# Substitutions in a minibinder against mRNA interferase EndoA

The target was the mRNA interferase EndoA from Planctomycetota.

Target sequence: MRSNLVIVDFRSTIPSAGVRPALVVQNNRDNTRMSNTIVVQVTTTIRRSIENTQLLIDQQHPDWKQSGLRRPSVINCSNIYTIRQQHIAKVIGSLSATTMEQINHCLRTALEL

Starting binder sequence: SNESNFTDAQVDFAEYLAAIVDAGLDRLEQLGPGGDPEEKAAIEALVAEKMRENSEAFDRYMAQ

A model of the two together, with the target as the first chain:
């Protein structure tokens, strides 16, 4: 569901991404109707956190504990992927509604909307 | 949900390997087109090895 942090097997769509965390950003109406969902990259390349399309989730972030992330990470809203929901291996956590509004802003910035 | 039998330790190991790959890819980006070819090749080899370990570990976890 939207706002979930998940482990995704990217190997069939993006071999260079491997098996790693991602954030679900597709709306829940489509998450319940479609075989695919939309995720954004989660990376530990935290120097990118200064970009307007990126959001840092580190140990000081209010959502840190609920996120399920084990390392300081950046949600990179410039890297958006459609994946099959069957390639979601595990839900590890979620982001709050307040943080998801920041993600909404990052996505709008990335897409010039 | 298609949630697997992943334990917390298995999730942590997958994220650990992914983090090493991220660091290698970031270093390659910082080096850029003018970077030292030997350093780039060494980083590319490390990234490839950790990607292989990530895939093998995941496949073992899913086979349990």
């Amino acid at each position: 569901m939207r706002s979930n942090l998940v482990i995704v097997d990217f190997r069939s769509t993006i071999p260079s991404a491997g098996v790693r965390p991602a954030l679900v950003v597709q709306n829940n109406r489509d998450n319940t109707r479609m075989s695919n969902t939309i995720v954004v990259q989660v990376t530990t390349t935290i120097r990118r956190s200064i970009e307007n399309t990126q959001l840092l989730i580190d140990q000081q972030h209010p959502d840190w504990k609920q996120s399920g992330l084990r390392r300081p990470s950046v949600i990179n809203c410039s890297n958006i992927y459609t994946i099959r929901q069957q390639h979601i291996a595990k839900v590890i956590g979620s982001l709050s509604a307040t943080t998801m509004e920041q993600i909404n802003h990052c996505l709008r910035t990335a897409l010039e909307l | 949900s298609n949630e697997s039998n992943f334990t917390d330790a298995q999730v942590d190991f997958a994220e650990y390997l992914a983090a090493i790959v991220d660091a290698g890819l970031d270093r390659l980006e910082q080096l850029g087109p003018g970077g030292d070819p030997e350093e780039k090749a060494a980083i590319e080899a490390l990234v490839a090895e950790k990607m292989r370990e990530n895939s093998e570990a995941f496949d073992r976890y899913m086979a349990q």

All structures and outcomes described here came from a computational model, so they are plausible predictions that no experiment has checked.

## D22E

Binder D22, in helix 1, formed a salt bridge with target R20 and hydrogen bonds with target T43 and T44, including the T44 backbone. With glutamate in its place, the modelled interface deteriorated, and the starting design remained the parent sequence. The mutant could not be placed reliably on the target. Since the charge was preserved, the extra methylene probably made this polar network harder to satisfy.

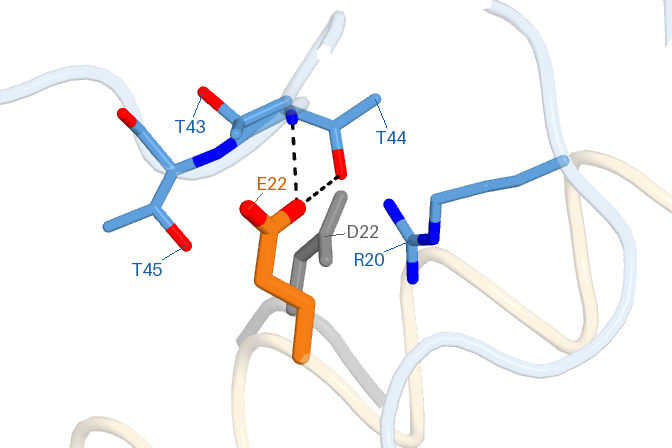
D22E beside target R20, T43, T44 and T45, with the old side chain in gray, the new one in orange and target residues in blue. These views use one predicted model apiece and draw its polar contacts as dashes; the text counts only contacts that most of the models share.

## S4F

Binder S4, in the N-terminal loop, had no lasting contact with the target. Phenylalanine here was computed to be neutral and was not kept. The ring lay against target I88 and A89, and binder D8 gained a salt bridge with target K90, but the added contacts brought no evident benefit.

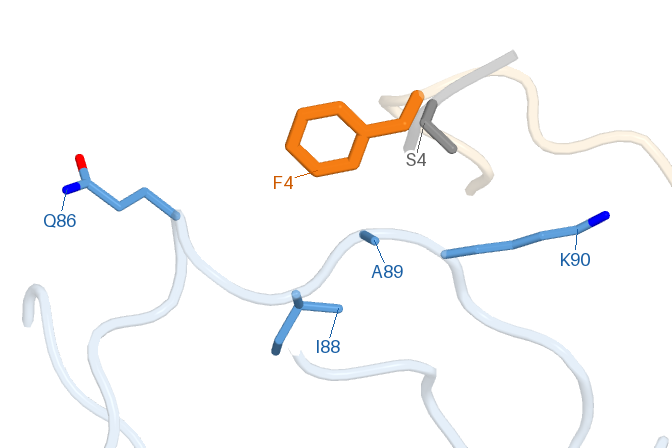
S4F with target Q86, I88, A89 and K90.

## D22T

This mutant put threonine in place of the aspartate that linked target R20, T43 and T44. The substitution was computed to be strongly unfavorable and was discarded. No dependable bound arrangement emerged. Threonine is uncharged and branches close to the backbone, so it could not replace the salt bridge and probably fitted the hydrogen bonds poorly as well.

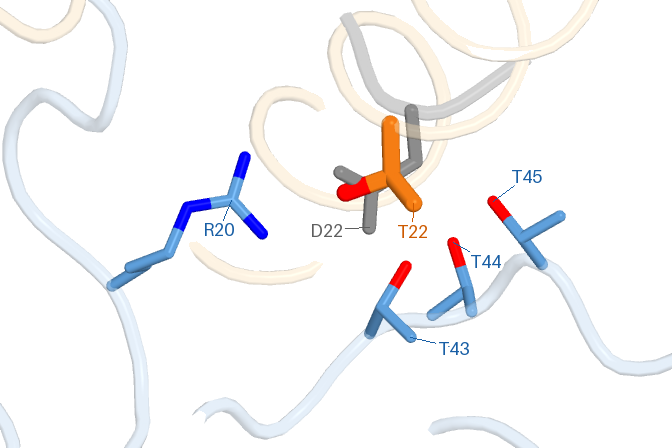
D22T laid onto the parent's pose, near target R20, T43, T44 and T45.

## A18M

Binder A18, in helix 1, rested against target R20 and hydrogen bonded to it through the backbone. The modelled interface improved with methionine, and this mutant became the parent sequence. M18 still touched R20, although the backbone hydrogen bond disappeared, as did the bond from binder D22 to target T43. The longer side chain may have covered the arginine's aliphatic stem better, but the contacts alone did not explain the gain.

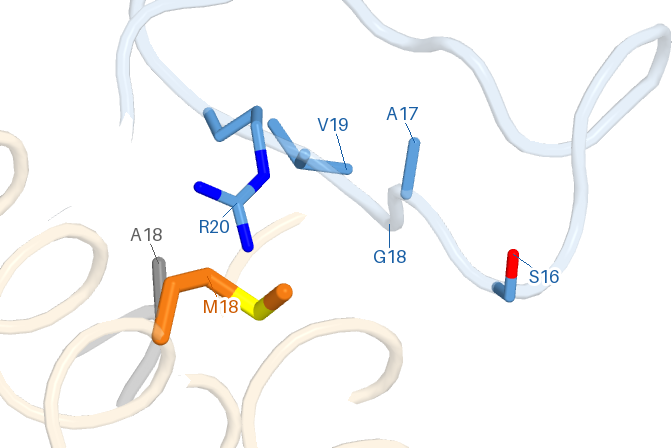
A18M alongside target S16, A17, G18, V19 and R20.

## V11I, A14L, A19S and D22Y

In helix 1, binder V11 contacted target I7, K90 and I92, while binder A14 grazed target V19. Binder A19 lay against target T44, and binder D22 bonded to target R20 and T44. Substituting all four left the modelled interface about level, and the parent sequence stayed.

I11 lost target I7, whereas L14 and S19 kept the earlier contacts. Y22 touched target R20 and T43 and hydrogen bonded to R20, giving up the salt bridge and the bonds to T44. Gains and losses may have cancelled.

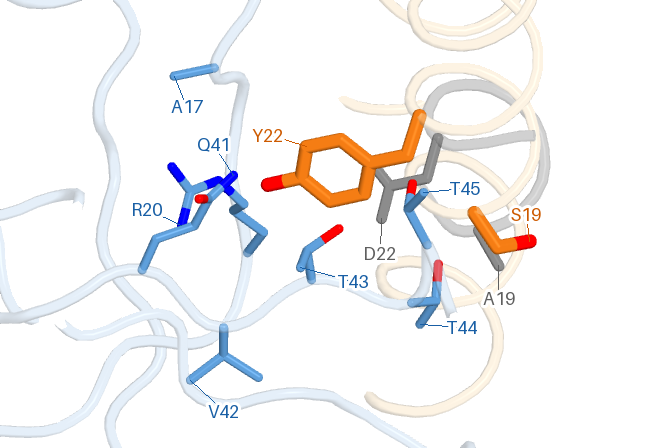
D22Y and A19S near target R20, T43, T44 and T45.

## D26E

Farther along helix 1, binder D26 touched target T45 and formed a salt bridge with target R47. Glutamate made no appreciable difference in the model and was not adopted. E26 reproduced the same contacts, suggesting that this site accommodated a longer acid more easily than position 22 did.

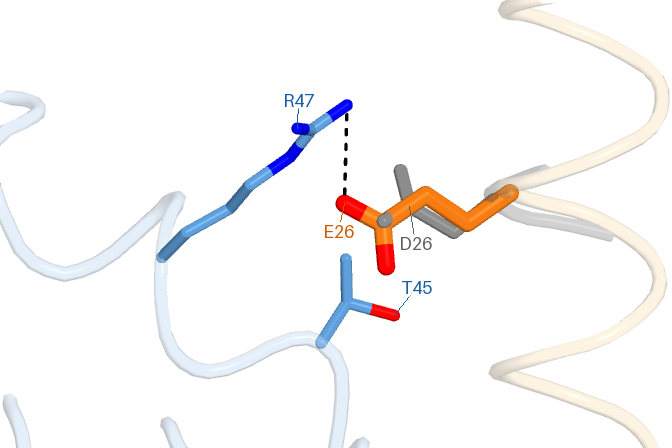
D26E with target T45 and R47.

## Q30E

Binder Q30, late in helix 1, leaned against target R47. Its replacement by glutamate was computed to be neutral, so glutamine stayed. E30 had no persistent target contact. An acid near an arginine need not form a salt bridge, and R47 already had partners in binder D26 and E29.

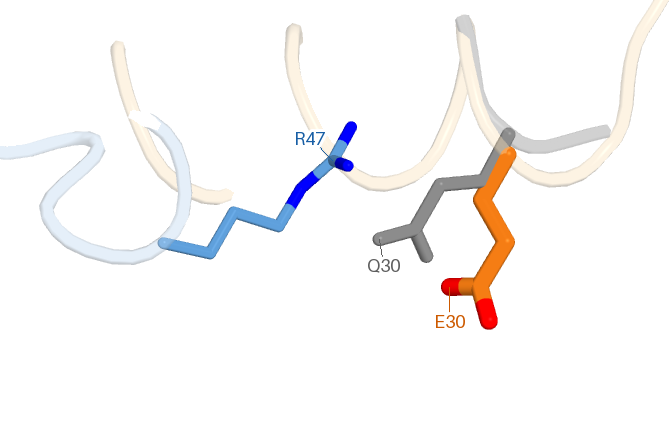
Q30E near target R47.

## A14L

Binder A14, in helix 1, made only glancing contact with target V19. When leucine was introduced alone, the modelled interface improved greatly, and the mutant became the parent sequence, carrying both A14L and A18M.

L14 itself only brushed target I7 and V19. Elsewhere, binder E3 and E15 gained hydrogen bonds to the backbones of target V91 and R71, respectively, while some other contacts were lost. Leucine may have filled spare space or adjusted how the helix sat. Its benefit here suggested that the substitutions accompanying it earlier had been collectively costly.

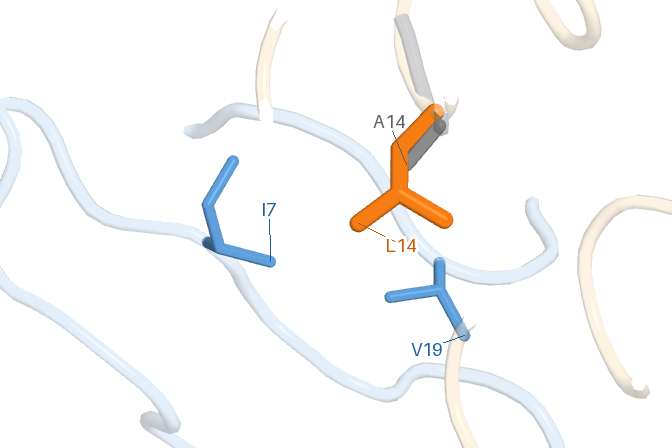
A14L with target I7 and V19.

## F6M, E15Q, M18A and M51L

Binder F6, in the loop, contacted target A89 and K90. In helix 1, binder E15 lay against target P21, L69, R70 and R71, and binder M18 against target R20. Binder M51, in helix 2, touched target S16. The combination was computed to be favorable, and all four substitutions entered the parent sequence.

M6 reached target I7 and kept its backbone hydrogen bond to target K90. Q15 hydrogen bonded to the backbone of target G68 and R70, where glutamate had used R70 and R71; unlike a carboxylate, an amide can donate to a backbone carbonyl. A18 recovered its backbone bond to target R20, binder D22 regained its bond to target T43, and L51 still touched target S16. No single substitution could be credited, least of all the return to alanine, since methionine had been preferred earlier.

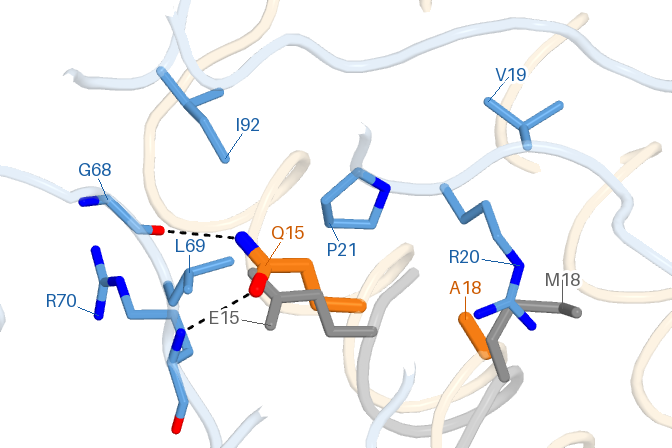
E15Q and M18A among target R20, P21, G68, L69 and R70.

## A19I, D26A, N54F and D59L

Binder A19 touched target T44, and binder D26 paired with target R47. In helix 2, binder N54 hydrogen bonded to the backbone of target V19, and binder D59 paired with target R11. The modelled interface deteriorated sharply with these substitutions, and none was retained. The model could not settle on a placement. Removing both acids while adding bulk at close contacts was a plausible cause, though the effects were not separated.

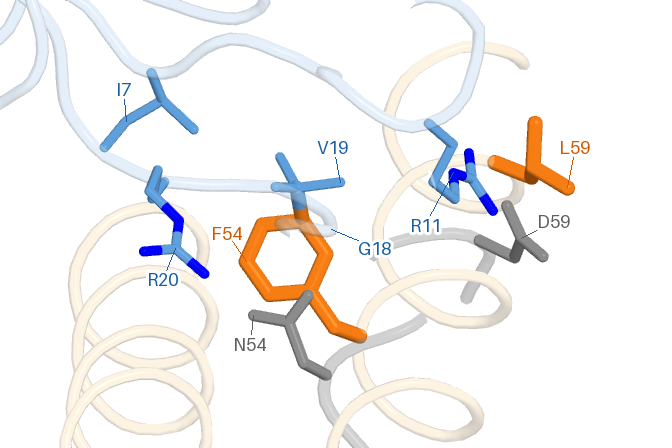
N54F and D59L with target I7, R11, G18, V19 and R20.

## L14V, A18R, D22E and N54D

Binder L14 lightly touched target I7 and V19, binder A18 and D22 both engaged target R20, and binder N54 bonded to the target V19 backbone. This mutant was computed to be highly unfavorable and was dropped. Its position on the target was uncertain. D22E had already been costly alone, and an arginine at binder position 18 may have been repelled by target R20.

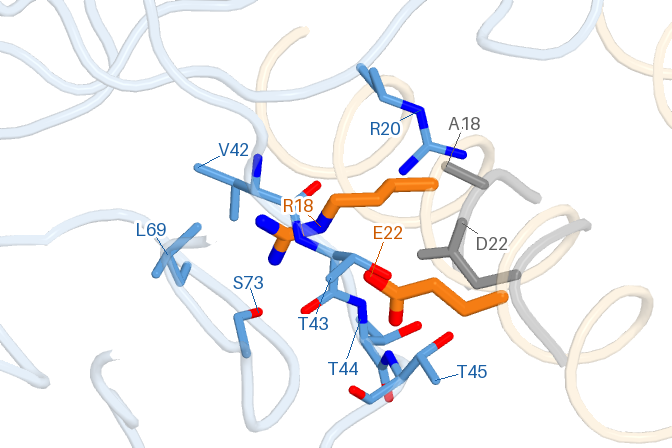
D22E and A18R laid onto the parent's pose, near target R20, T43, T44 and L69.

## D12E, Y16F, E29R and L51K

In helix 1, binder D12 formed a salt bridge with target R71, which binder Y16 also touched, and binder E29 paired with target R47 and R48. Binder L51 contacted target S16. The computed result was essentially unchanged, and the parent sequence was kept.

E12 touched target R70 but lost its salt bridge, R29 brought a positive charge close to target R47, and F16 and K51 preserved the old contacts. The lost salt bridges probably contributed little, unless another substitution compensated.

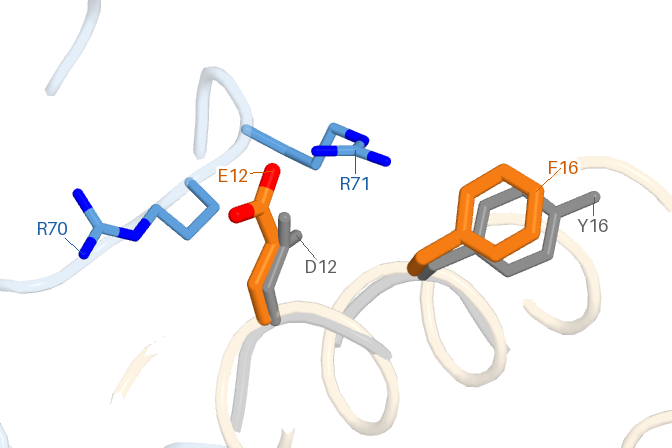
D12E and Y16F beside target R70 and R71.

## V11W, L14M, F58H and D59R

Binder V11 sat against target I7, K90 and I92, with binder L14 skimming target I7 and V19. In helix 2, binder F58 covered target D9, R11, V19 and A89, and binder D59 paired with target R11. A large deterioration of the modelled interface followed, and the mutant was set aside.

W11 reached target P21 and G68 but left K90, and M14 settled against target V19. H58 retained only V19, R59 had no stable partner, and the binder's loop lost polar bonds to target A89 and K90. Likely contributors were the reduced coverage at position 58, the charge reversal near target R11 and displacement of the loop by tryptophan.

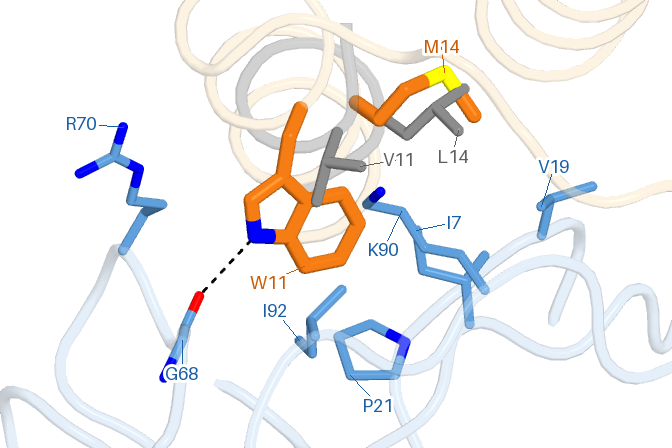
V11W and L14M among target I7, V19, P21, G68, K90 and I92.

## F58Y

The ring of binder F58 lay across target D9, R11, V19 and A89. Adding a hydroxyl was computed to be neither favorable nor unfavorable, and phenylalanine stayed. Y58 touched the same residues without a new hydrogen bond, suggesting that the shared ring was what mattered.

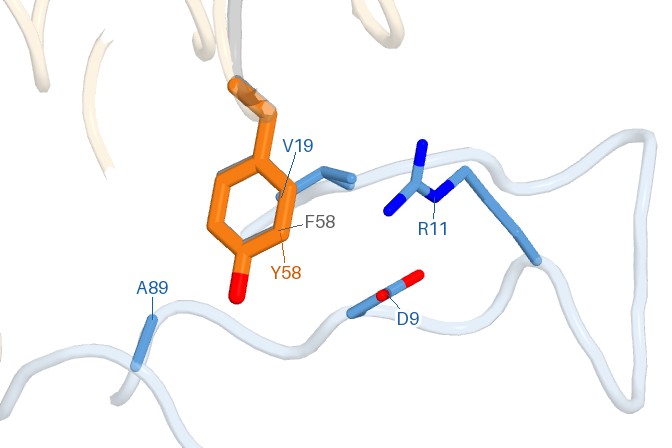
F58Y with target D9, R11, V19 and A89.

## L14M, D22E, D26R and Q30F

Binder L14 brushed target I7 and V19, and binder D22 linked target R20, T43 and T44. Binder D26 paired with target R47, which binder Q30 only grazed. Together these substitutions were computed to be unfavorable, leaving the parent sequence in place.

M14 contacted target V19, and F30 found no regular partner. E22 kept the aspartate's polar bonds this time, but binder A18 lost its backbone bond to target R20. R26 sat near the like charge of target R47, which also lost its salt bridge with binder E29. Repulsion there, perhaps with strain around E22, could account for the decline.

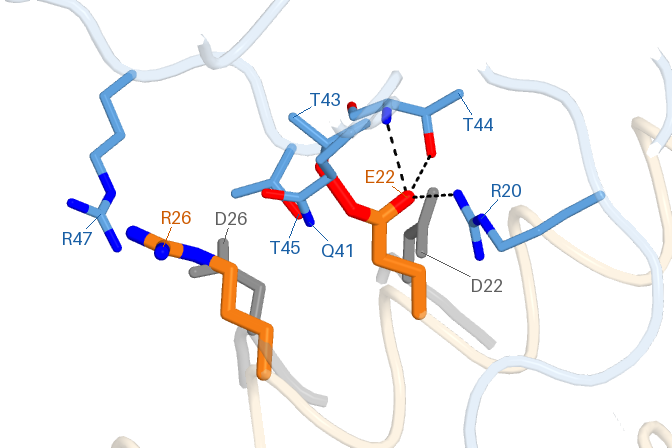
D22E and D26R near target R20, T43, T44, T45 and R47.

## N54I

Binder N54 rested on target V19 and hydrogen bonded to its backbone. The modelled interface held about steady with isoleucine, which was not carried forward. I54 kept the contact without the hydrogen bond, and binder E3 lost its salt bridge with target K90. Nonpolar contact with the valine may have offset these losses.

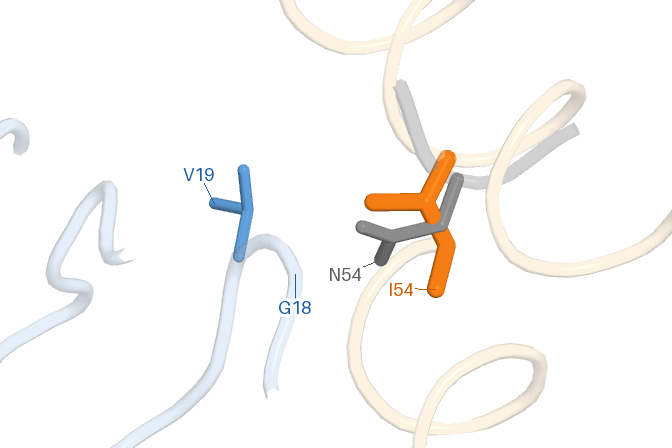
N54I beside target G18 and V19.

## D59E

Binder D59 formed a salt bridge with target R11. Lengthening it to glutamate had little computed effect, and the parent sequence was unchanged. E59 maintained the pairing, although the bridge from binder E3 to target K90 again disappeared. Charge appeared to matter more than length at position 59.

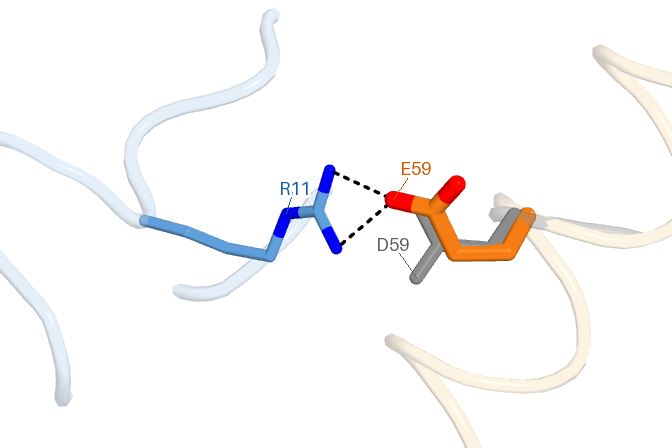
D59E with target R11.

## The resulting design

The best design overall was the mutant made with F6M, E15Q, M18A and M51L. Because position 18 had returned to alanine, it differed from the start by F6M, A14L, E15Q and M51L. Its modelled interface was greatly improved over the start and was predicted with confidence.

Final binder sequence: SNESNMTDAQVDFLQYLAAIVDAGLDRLEQLGPGGDPEEKAAIEALVAEKLRENSEAFDRYMAQ

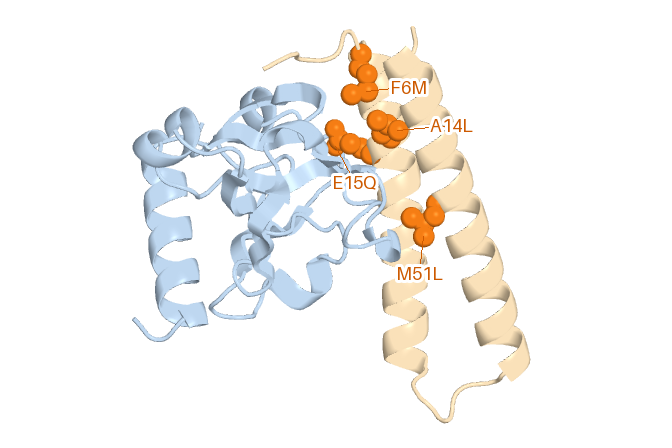
The final complex, with the target in pale blue, the binder in pale orange and side chains that differ from the start as orange spheres.

## What the predictions favored

The predictions favored acids facing the target's arginines, most clearly aspartate at binder position 22, against target R20, T43 and T44. Glutamate there was unfavorable and threonine much more so, while tyrosine was tolerated only in a mutant that also gained L14. Either acid served at binder positions 26 and 59, opposite target R47 and R11. The salt bridges from binder positions 12 and 29 appeared more dispensable.

Around target I7, V19, A89 and I92, the model preferred nonpolar side chains. Leucine at binder position 14 gave the largest gain from a single substitution, and phenylalanine or tyrosine suited position 58. The best design also had valine at 11, with M6, Q15 and L51 supported only as a group. Binder position 18 accommodated alanine or methionine, and position 54 asparagine or isoleucine.

Combinations that put arginine at binder position 18, 26 or 59, each facing a target arginine, were computed to be unfavorable. So were those containing W11 with H58, or I19 and F54 with loss of the acids at 26 and 59. None of these substitutions was tested alone, but the predictions argued for avoiding them while preserving binder L14, D22 and the ring at 58.